The target was a phage head-tail adapter protein from Bacillus, or possibly one domain of it.

Target sequence: MRYDEKVEYLAIEYVTNEMNDKIPIEKPIGVFDSLLTPFSLQETQVYGASYTKTNVKVLCRDPQSFNARILKVENQKYEILEKRDYKKVFLFICKKVVGKNVNSN

Starting nanobody, numbered sequentially rather than by an antibody scheme: QVQLQESGGGLVQAGGSLRLSCTASGRPLSDYAMGWFRQAPGKEREFVATVSWYGFTTDYADSVKGRFTISRDNAKNTVYLQMNSLKPEDTAVYYCAAAPNYRGRRLDGYDYWGQGTQVTVSS

Predicted complex (target, then binder):
């Protein structure tokens, strides 16, 4: 398996604005070599075909990646829906985000 | 570990609106994906709506789509359910639920539950 994709990993942190409101911001953690990989047949049976067609699976070996809530791949933002710690590798199931940031709902 | 408290239930006429709130304590709400479920008398608890950690992803039961809106304000540690165009069939106890990862519609994917709030829609 070659981890050839450059993926930016972002955390969400709350900062206080001038009005004393706590506002979420996207804060870069780093860019790490990652693997975008298809779901297995077993995973498709567990999650369902609709879920596995609309989401992407990302693997990363850098433990700092596990603090992330947001990924960026080639300027496309993804929200992390699930993350799993397999010790030597970290798995993220992600959904494409269109036209949104952490301040919009 | 996380404790959830619903509020905002009550009696409302058909066609009316109601906003439910669910406040978390003990842990930050931003650690959880959230869901709303409901249970009418004599029926199984059913999915209503769900929202991811920061609100980018939502999903709704077909019976409420277009009428109900889930939202969250992590700074206030609260998740909401805005219910518009209420029908007598919406009468139920409404429960808020939390999971450490996004679970979507699956009731058995949620680890923490509130006590429920009664919503009664009169004709």
């Amino acid at each position: 398996m070659r981890y050839d994709e450059k993926v930016e990993y972002l955390a969400i942190e709350y900062v206080t604005n001038e009005m004393n409101d706590k506002i979420p911001i996207e804060k870069p953690i780093g860019v790490f070599d990652s693997l975008l990989t298809p779901f297995s047949l077993q995973e498709t049976q567990v999650y369902g075909a609709s879920y596995t067609k609309t989401n992407v699976k990302v693997l990363c070996r850098d433990p700092q990646s596990f603090n992330a809530r947001i990924l960026k791949v080639e300027n496309q933002k993804y929200e992390i829906l699930e993350k799993r710690d397999y010790k030597k590798v970290f798995l993220f199931i992600c959904k494409k985000v269109v036209g949104k940031n952490v301040n919009s709902n | 570990q996380v404790q959830l408290q619903e509020s905002g239930g009550g009696l409302v006429q058909a066609g009316g609106s109601l906003r439910l709130s669910c406040t978390a304590s003990g842990r930050p709400l931003s650690d959880y994906a959230m869901g709303w479920f409901r249970q009418a008398p004599g029926k199984e608890r059913e999915f209503v709506a769900t929202v991811s950690w920061y609100g980018f992803t939502t999903d709704y039961a077909d019976s409420v789509k277009g009428r109900f809106t889930i939202s969250r304000d992590n700074a206030k540690n609260t998740v909401y359910l805005q219910m518009n165009s209420l029908k007598p069939e919406d009468t139920a106890v409404y429960y808020c639920a939390a999971a450490p990862n996004y679970r979507g519609r699956r009731l058995d994917g949620y680890d923490y539950w509130g006590q429920g709030t009664q919503v009664t829609v009169s004709s």

The structures and binding effects described here may be plausible, but all were computed and none was measured.

The first candidate, Asn101→Gln in the binder's CDR3, appeared beneficial to predicted binding. The asparagine had rested against target Glu82 and formed a hydrogen bond with the backbone of target Lys83, and glutamine did the same. Its extra methylene may have let the amide reach that backbone more comfortably, although the unchanged contacts did not account for the gain. The swap was carried forward.

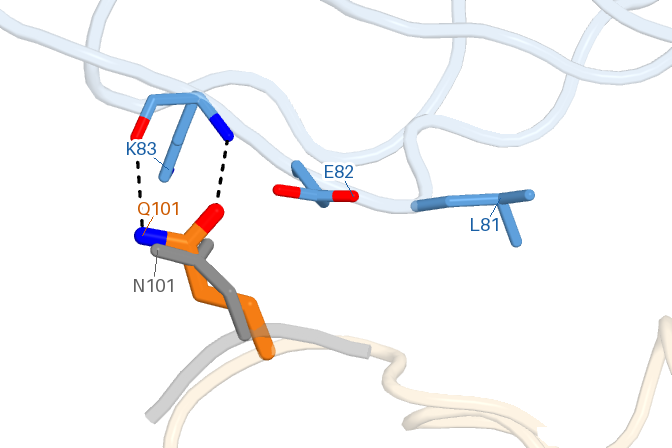
Asn101→Gln beside target Leu81, Glu82 and Lys83, with the old side chain in gray, the new one in orange and the target's residues in blue. Here and below, any dashes link polar atoms that lie close in one sampled model; some don't hold up in repeat predictions, and the text doesn't count them.

Thr57→Ile, in CDR2, merited a look because it severely impaired predicted binding relative to the best design so far. Threonine had hydrogen-bonded to target Glu79 through both backbone and side chain while lying against target Leu81 and Lys95. Isoleucine is similarly branched but has no hydroxyl, and the candidate could not be placed on the target with confidence. In this design the loop may have depended on its polar links to Glu79. Thr57 was retained.

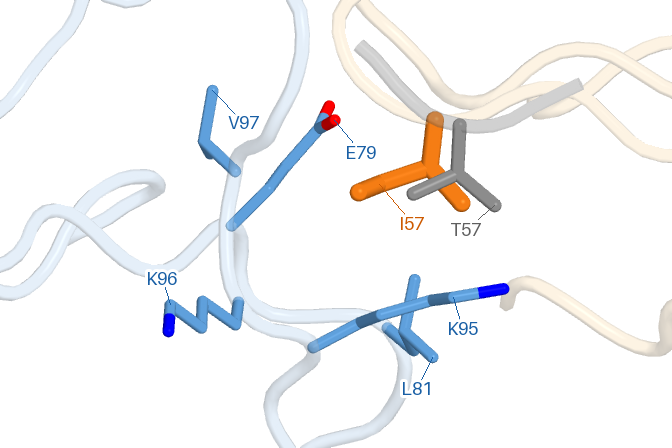
Thr57→Ile near target Glu79, Leu81 and Lys95.

With Phe56→Leu, also in CDR2, computed binding stayed about level with the best design so far. The phenyl ring had spread across target Ile70, Glu79, Val97, Lys100, Asn101 and Val102, and the residue's backbone had bonded to Lys100. Leucine covered only Glu79 and Val97, and its backbone hydrogen bond went to Glu79 instead. A medium-sized hydrophobic side chain therefore seemed sufficient here, but it offered no advantage and was not adopted.

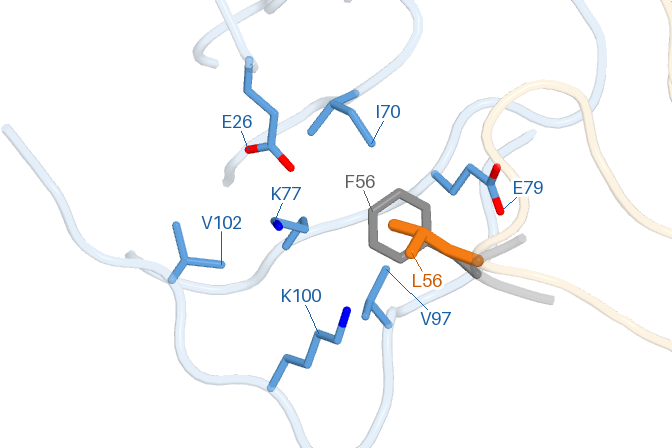
Phe56→Leu among target Ile70, Glu79, Val97, Lys100 and Val102.

Trp53→Pro, in CDR2, appeared highly detrimental to modelled binding. The broad indole had lain against target Arg69, Ile80, Leu81 and Lys83, a surface made of hydrophobic residues and the long stems of basic ones. Proline only grazed target Glu79, and the neighbouring binder Tyr54 lost its contact with target Tyr14. The loss of buried surface, perhaps compounded by proline's restriction of the loop backbone, was the likely cause. The tryptophan stayed.

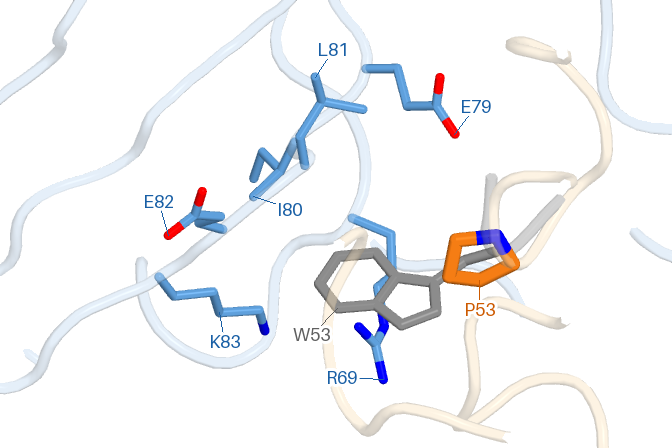
Trp53→Pro with target Arg69, Glu79, Ile80, Leu81 and Lys83.

Ser52→Asp was of interest because it sharply weakened predicted binding. This CDR2 serine had made a hydrogen bond to target Glu79, and no reliable binding arrangement emerged once it was replaced. A hydroxyl can donate a hydrogen bond to a carboxylate, whereas an ionized aspartate cannot and would repel it. That reversal probably explained the result, and the swap was discarded.

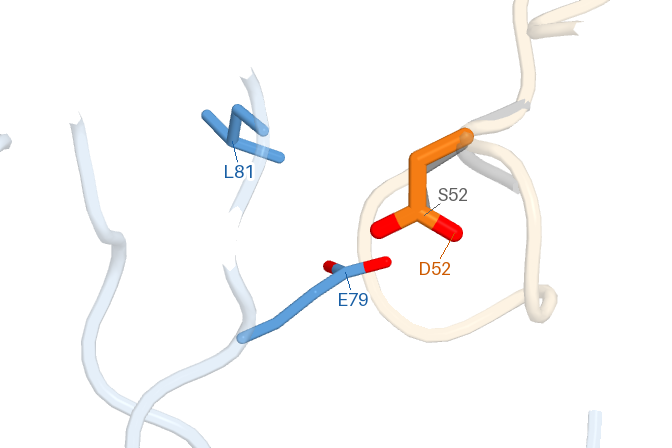
Ser52→Asp, laid onto the earlier design's pose, beside target Glu79 and Leu81.

For Phe56→Ala, computed binding deteriorated relative to the best design so far. Of the wide patch that the phenylalanine had covered, alanine reached only target Val97. Binder Tyr54 also shifted, leaving target Tyr14 and Arg69 to lie against Ile70 and Glu79 and form a hydrogen bond with Glu26. Since leucine had been tolerated, the position seemed to need some hydrophobic bulk, and a methyl group supplied too little. Phe56 was kept.

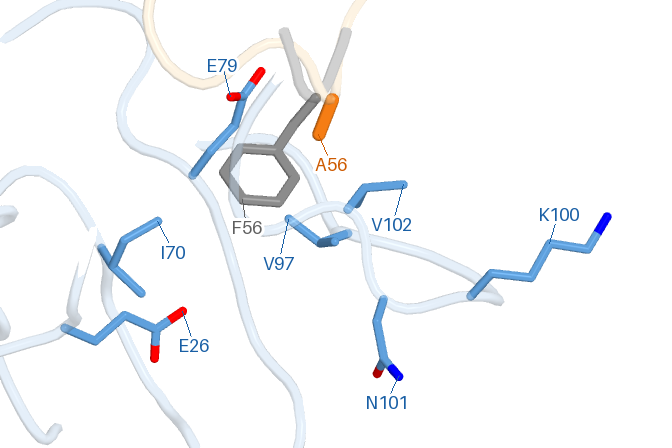
Phe56→Ala with target Glu26, Ile70, Glu79, Val97 and Lys100.

Asp31→Glu, in CDR1, appeared inconsequential for predicted binding. The aspartate had formed a salt bridge with target Arg69 in the starting model, but in the best design so far it made only glancing contact with that residue. Glutamate, with the same charge and a longer reach, came no closer to a firm interaction. The position seemed peripheral, and the swap was not taken up.

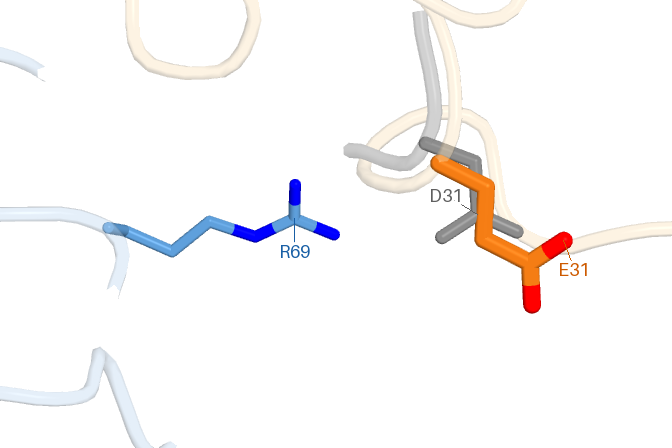
Asp31→Glu near target Arg69.

Thr57→Asp deserved attention because it greatly impaired modelled binding. The threonine's hydrogen bonds to target Glu79 and its packing against Leu81 and Lys95 gave way to a complex too uncertain to interpret. Aspartate would have brought a negative charge close to Glu79 and offered little nonpolar surface to Leu81, either of which could have been costly. The candidate was set aside.

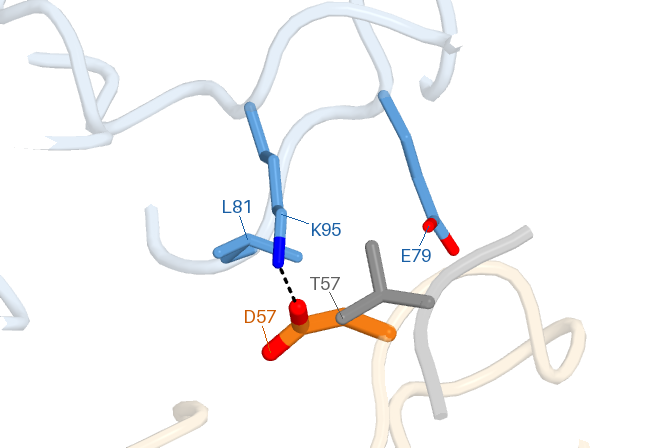
Thr57→Asp among target Glu79, Leu81 and Lys95.

Under Tyr102→Val, in CDR3, predicted binding fell far below that of the best design so far. Tyrosine had engaged target Leu81, a strand residue, both by packing against it and through a hydrogen bond between their backbones. The valine candidate had no dependable placement on the target. A backbone bond does not in itself require a particular side chain, so the large ring may have helped hold this part of the loop against the strand. Tyr102 remained.

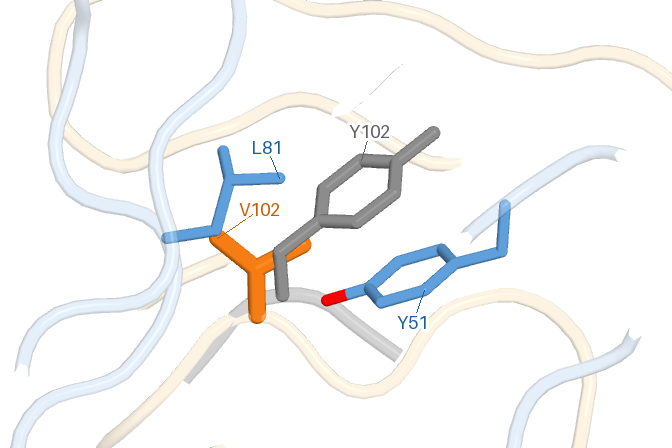
Tyr102→Val with target Tyr51 and Leu81.

Gln101→Lys appeared strongly detrimental to computed binding. Glutamine had lain against target Glu82 and bonded to the backbone of target Lys83, while the lysine candidate gave no trustworthy model of the complex. A positive charge might have been expected to suit Glu82, but it would also have sat near Lys83. Both asparagine and glutamine had made the backbone bond, suggesting that a neutral amide fitted this site better than a charged amine. Gln101 was preserved.

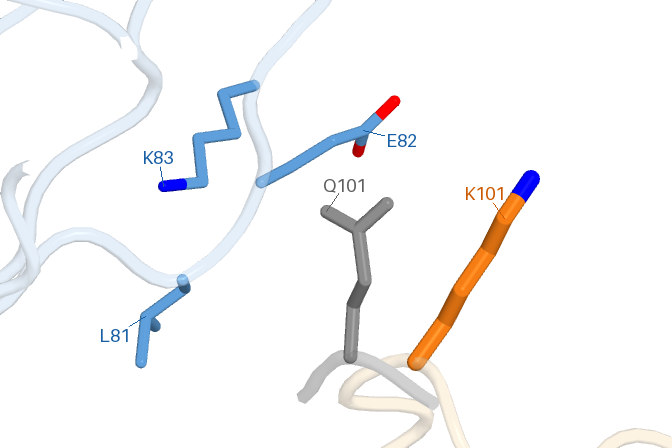
Gln101→Lys beside target Leu81, Glu82 and Lys83.

Phe56→Lys was worth examining because it reduced predicted binding by a wide margin. The ring's contacts with target Ile70, Val97 and their neighbours were removed, and the resulting complex could not be modelled with confidence. Lysine fared worse than alanine, so lost bulk alone was an unlikely explanation. Placing a charge on a partly hydrophobic patch, close to target Lys77 and Lys100, probably added a penalty of its own. The swap was rejected.

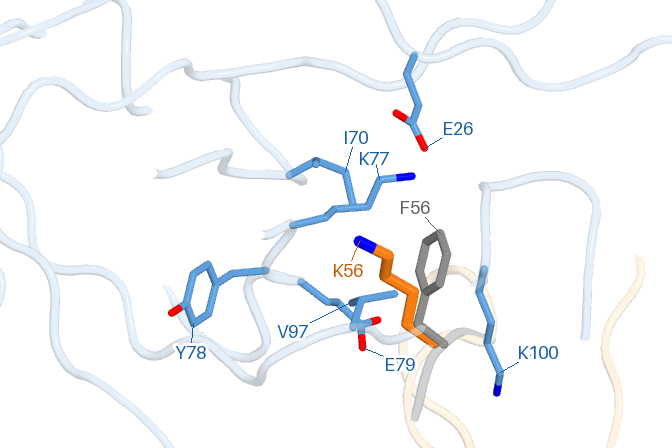
Phe56→Lys, laid onto the earlier design's pose, with target Ile70, Lys77, Glu79, Val97 and Lys100.

With Trp53→Asp, modelled binding declined against the best design so far. Aspartate formed a salt bridge with target Arg69 but gave up the tryptophan's packing across Arg69, Ile80, Leu81 and Lys83. The new charge pair may explain why the loss was smaller than with proline, yet it apparently could not replace a large aromatic surface. Trp53 was again retained.

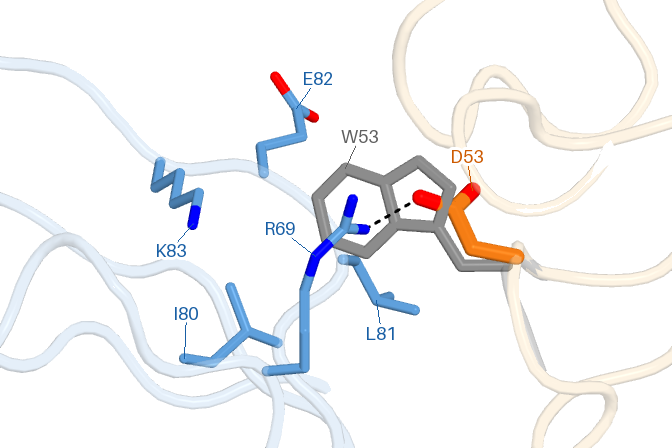
Trp53→Asp with target Arg69, Ile80, Leu81 and Lys83.

Tyr54→Glu, in CDR2, appeared beneficial to predicted binding. Tyrosine had rested on target Ile12, Tyr14 and Arg69. Glutamate kept the Ile12 contact, formed a salt bridge with Arg69 and added a backbone hydrogen bond to target Glu79. Elsewhere, the backbone of binder Ser30 gained a hydrogen bond to Arg69, and binder Phe56 lost touch with target Asn101. Unlike the acid at position 53, this one paired with Arg69 while leaving the tryptophan in place, which may have made the exchange favorable. The candidate, carrying Glu54 and Gln101, became the best design so far.

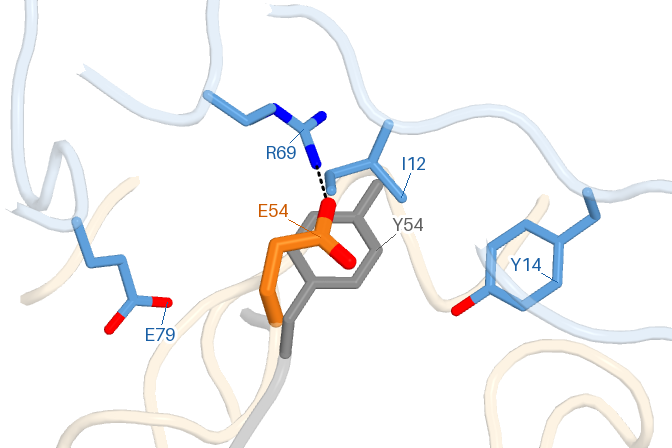
Tyr54→Glu among target Ile12, Tyr14, Arg69 and Glu79.

Tyr102→Ile merited a look because it severely impaired computed binding relative to that new design. Isoleucine still lay against target Leu81, but the hydrogen bond between their backbones was gone. Binder Glu54 picked up a hydrogen bond to target Tyr14, which evidently did not compensate. Together with the valine result, this suggested that a branched aliphatic residue could not support the CDR3 geometry that tyrosine allowed. The swap was dropped.

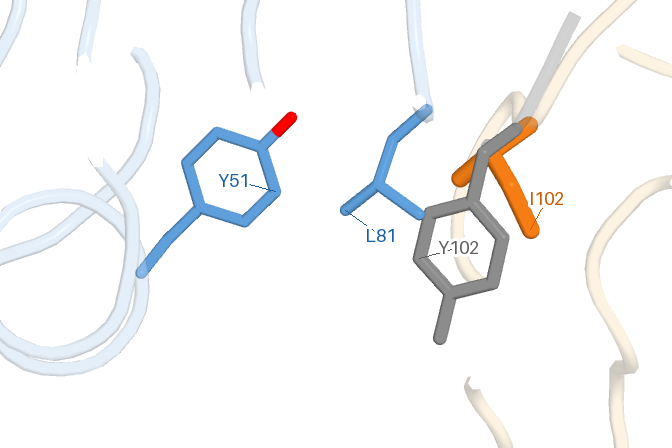
Tyr102→Ile with target Tyr51 and Leu81.

When Thr57→Asp was tried again, now alongside Glu54, predicted binding dropped far below the best design so far. This time the contacts could be read: aspartate lay against target Lys95 and formed a salt bridge with it, but the hydrogen bonds to Glu79 and the packing on Leu81 disappeared. Binder Arg103 also came close to the like-charged target Arg84. The salt bridge was probably outweighed by the lost contacts and by having an acid near Glu79. Threonine stayed in place.

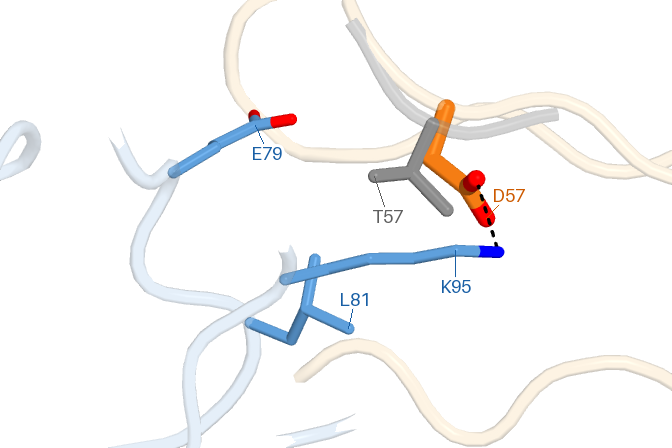
Thr57→Asp in the Glu54 design, with target Glu79, Leu81 and Lys95.

Gly55→Tyr, in CDR2, appeared highly detrimental to modelled binding. Glycine had only brushed target Glu79, and the tyrosine candidate yielded no convincing bound structure. So slight a contact did not explain so large a loss. Glycine can adopt backbone angles that strain other residues, and it may have been needed for the turn that presents binder Trp53, Glu54 and Phe56. It was left unchanged.

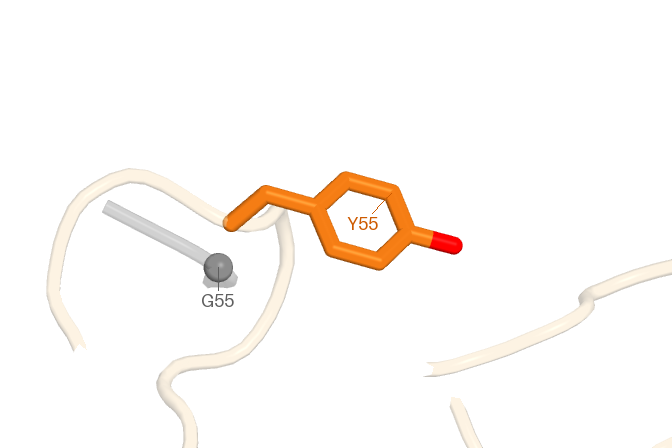
Gly55→Tyr, with no target residue close enough to be drawn.

Thr57→Ile, repeated in the Glu54 design, was of interest because it improved predicted binding. Isoleucine gave up the threonine's hydrogen bonds to target Glu79 but kept the packing against Leu81 and Lys95, where a nonpolar side chain suits the leucine and the lysine's hydrocarbon stem. Binder Trp53 gained a backbone hydrogen bond to Glu79, binder Glu54 settled against Arg69 and Glu79, and framework Asn74 no longer packed against target Tyr14. The same swap had failed badly when position 54 was tyrosine, the only difference between the two candidates. Glu54 may have anchored the loop well enough to make the threonine's polar links dispensable. The swap was kept.

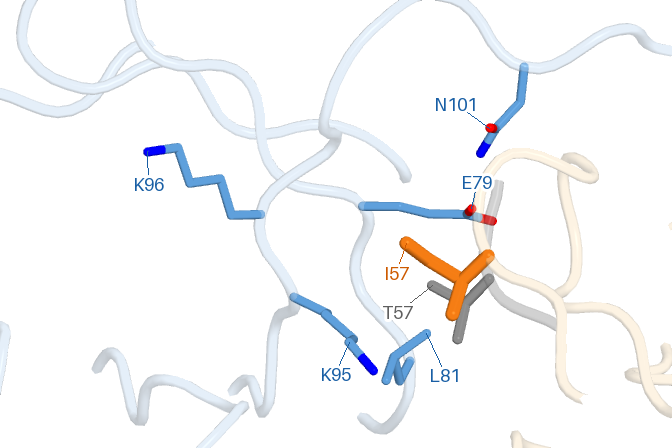
Thr57→Ile in the Glu54 design, with target Glu79, Leu81 and Lys95.

The best design overall thus carried Tyr54→Glu/Thr57→Ile/Asn101→Gln. Its predicted binding was far better than that of the starting nanobody, and its interface was modelled with confidence.

Final sequence: QVQLQESGGGLVQAGGSLRLSCTASGRPLSDYAMGWFRQAPGKEREFVATVSWEGFITDYADSVKGRFTISRDNAKNTVYLQMNSLKPEDTAVYYCAAAPQYRGRRLDGYDYWGQGTQVTVSS

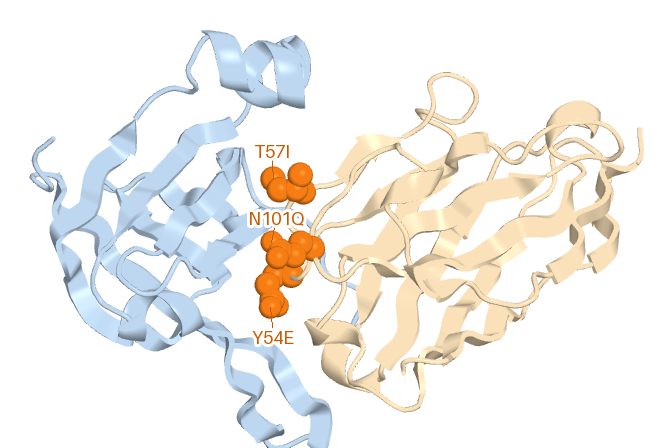
The final complex, with the target in pale blue, the binder in pale orange and the side chains that differ from the start as orange spheres.

The predictions favored a binder that gripped the target strand from Glu79 to Lys83 with CDR2 and CDR3 while also engaging Arg69. In CDR2, they favored the small hydrogen-bond donor Ser52 facing target Glu79, the large aromatic Trp53 over Arg69, Ile80 and Lys83, and an acid at position 54 to pair with Arg69. Position 55 did best as glycine, and position 56 needed a sizeable hydrophobic residue, phenylalanine or leucine, against target Val97. Isoleucine at position 57 was preferred against target Leu81 and Lys95, but only with Glu54 present. In CDR3, the models favored a neutral amide at position 101, glutamine over asparagine, to reach the backbone of target Lys83, and tyrosine at position 102 against Leu81.

The swaps to avoid, on the same predictions, were aspartate at binder positions 52 and 57 near target Glu79, lysine at 56 or 101, a bulky residue at 55, and anything that stripped substantial side-chain surface from 53, 56 or 102. A new salt bridge was favored only where the main packing around it survived.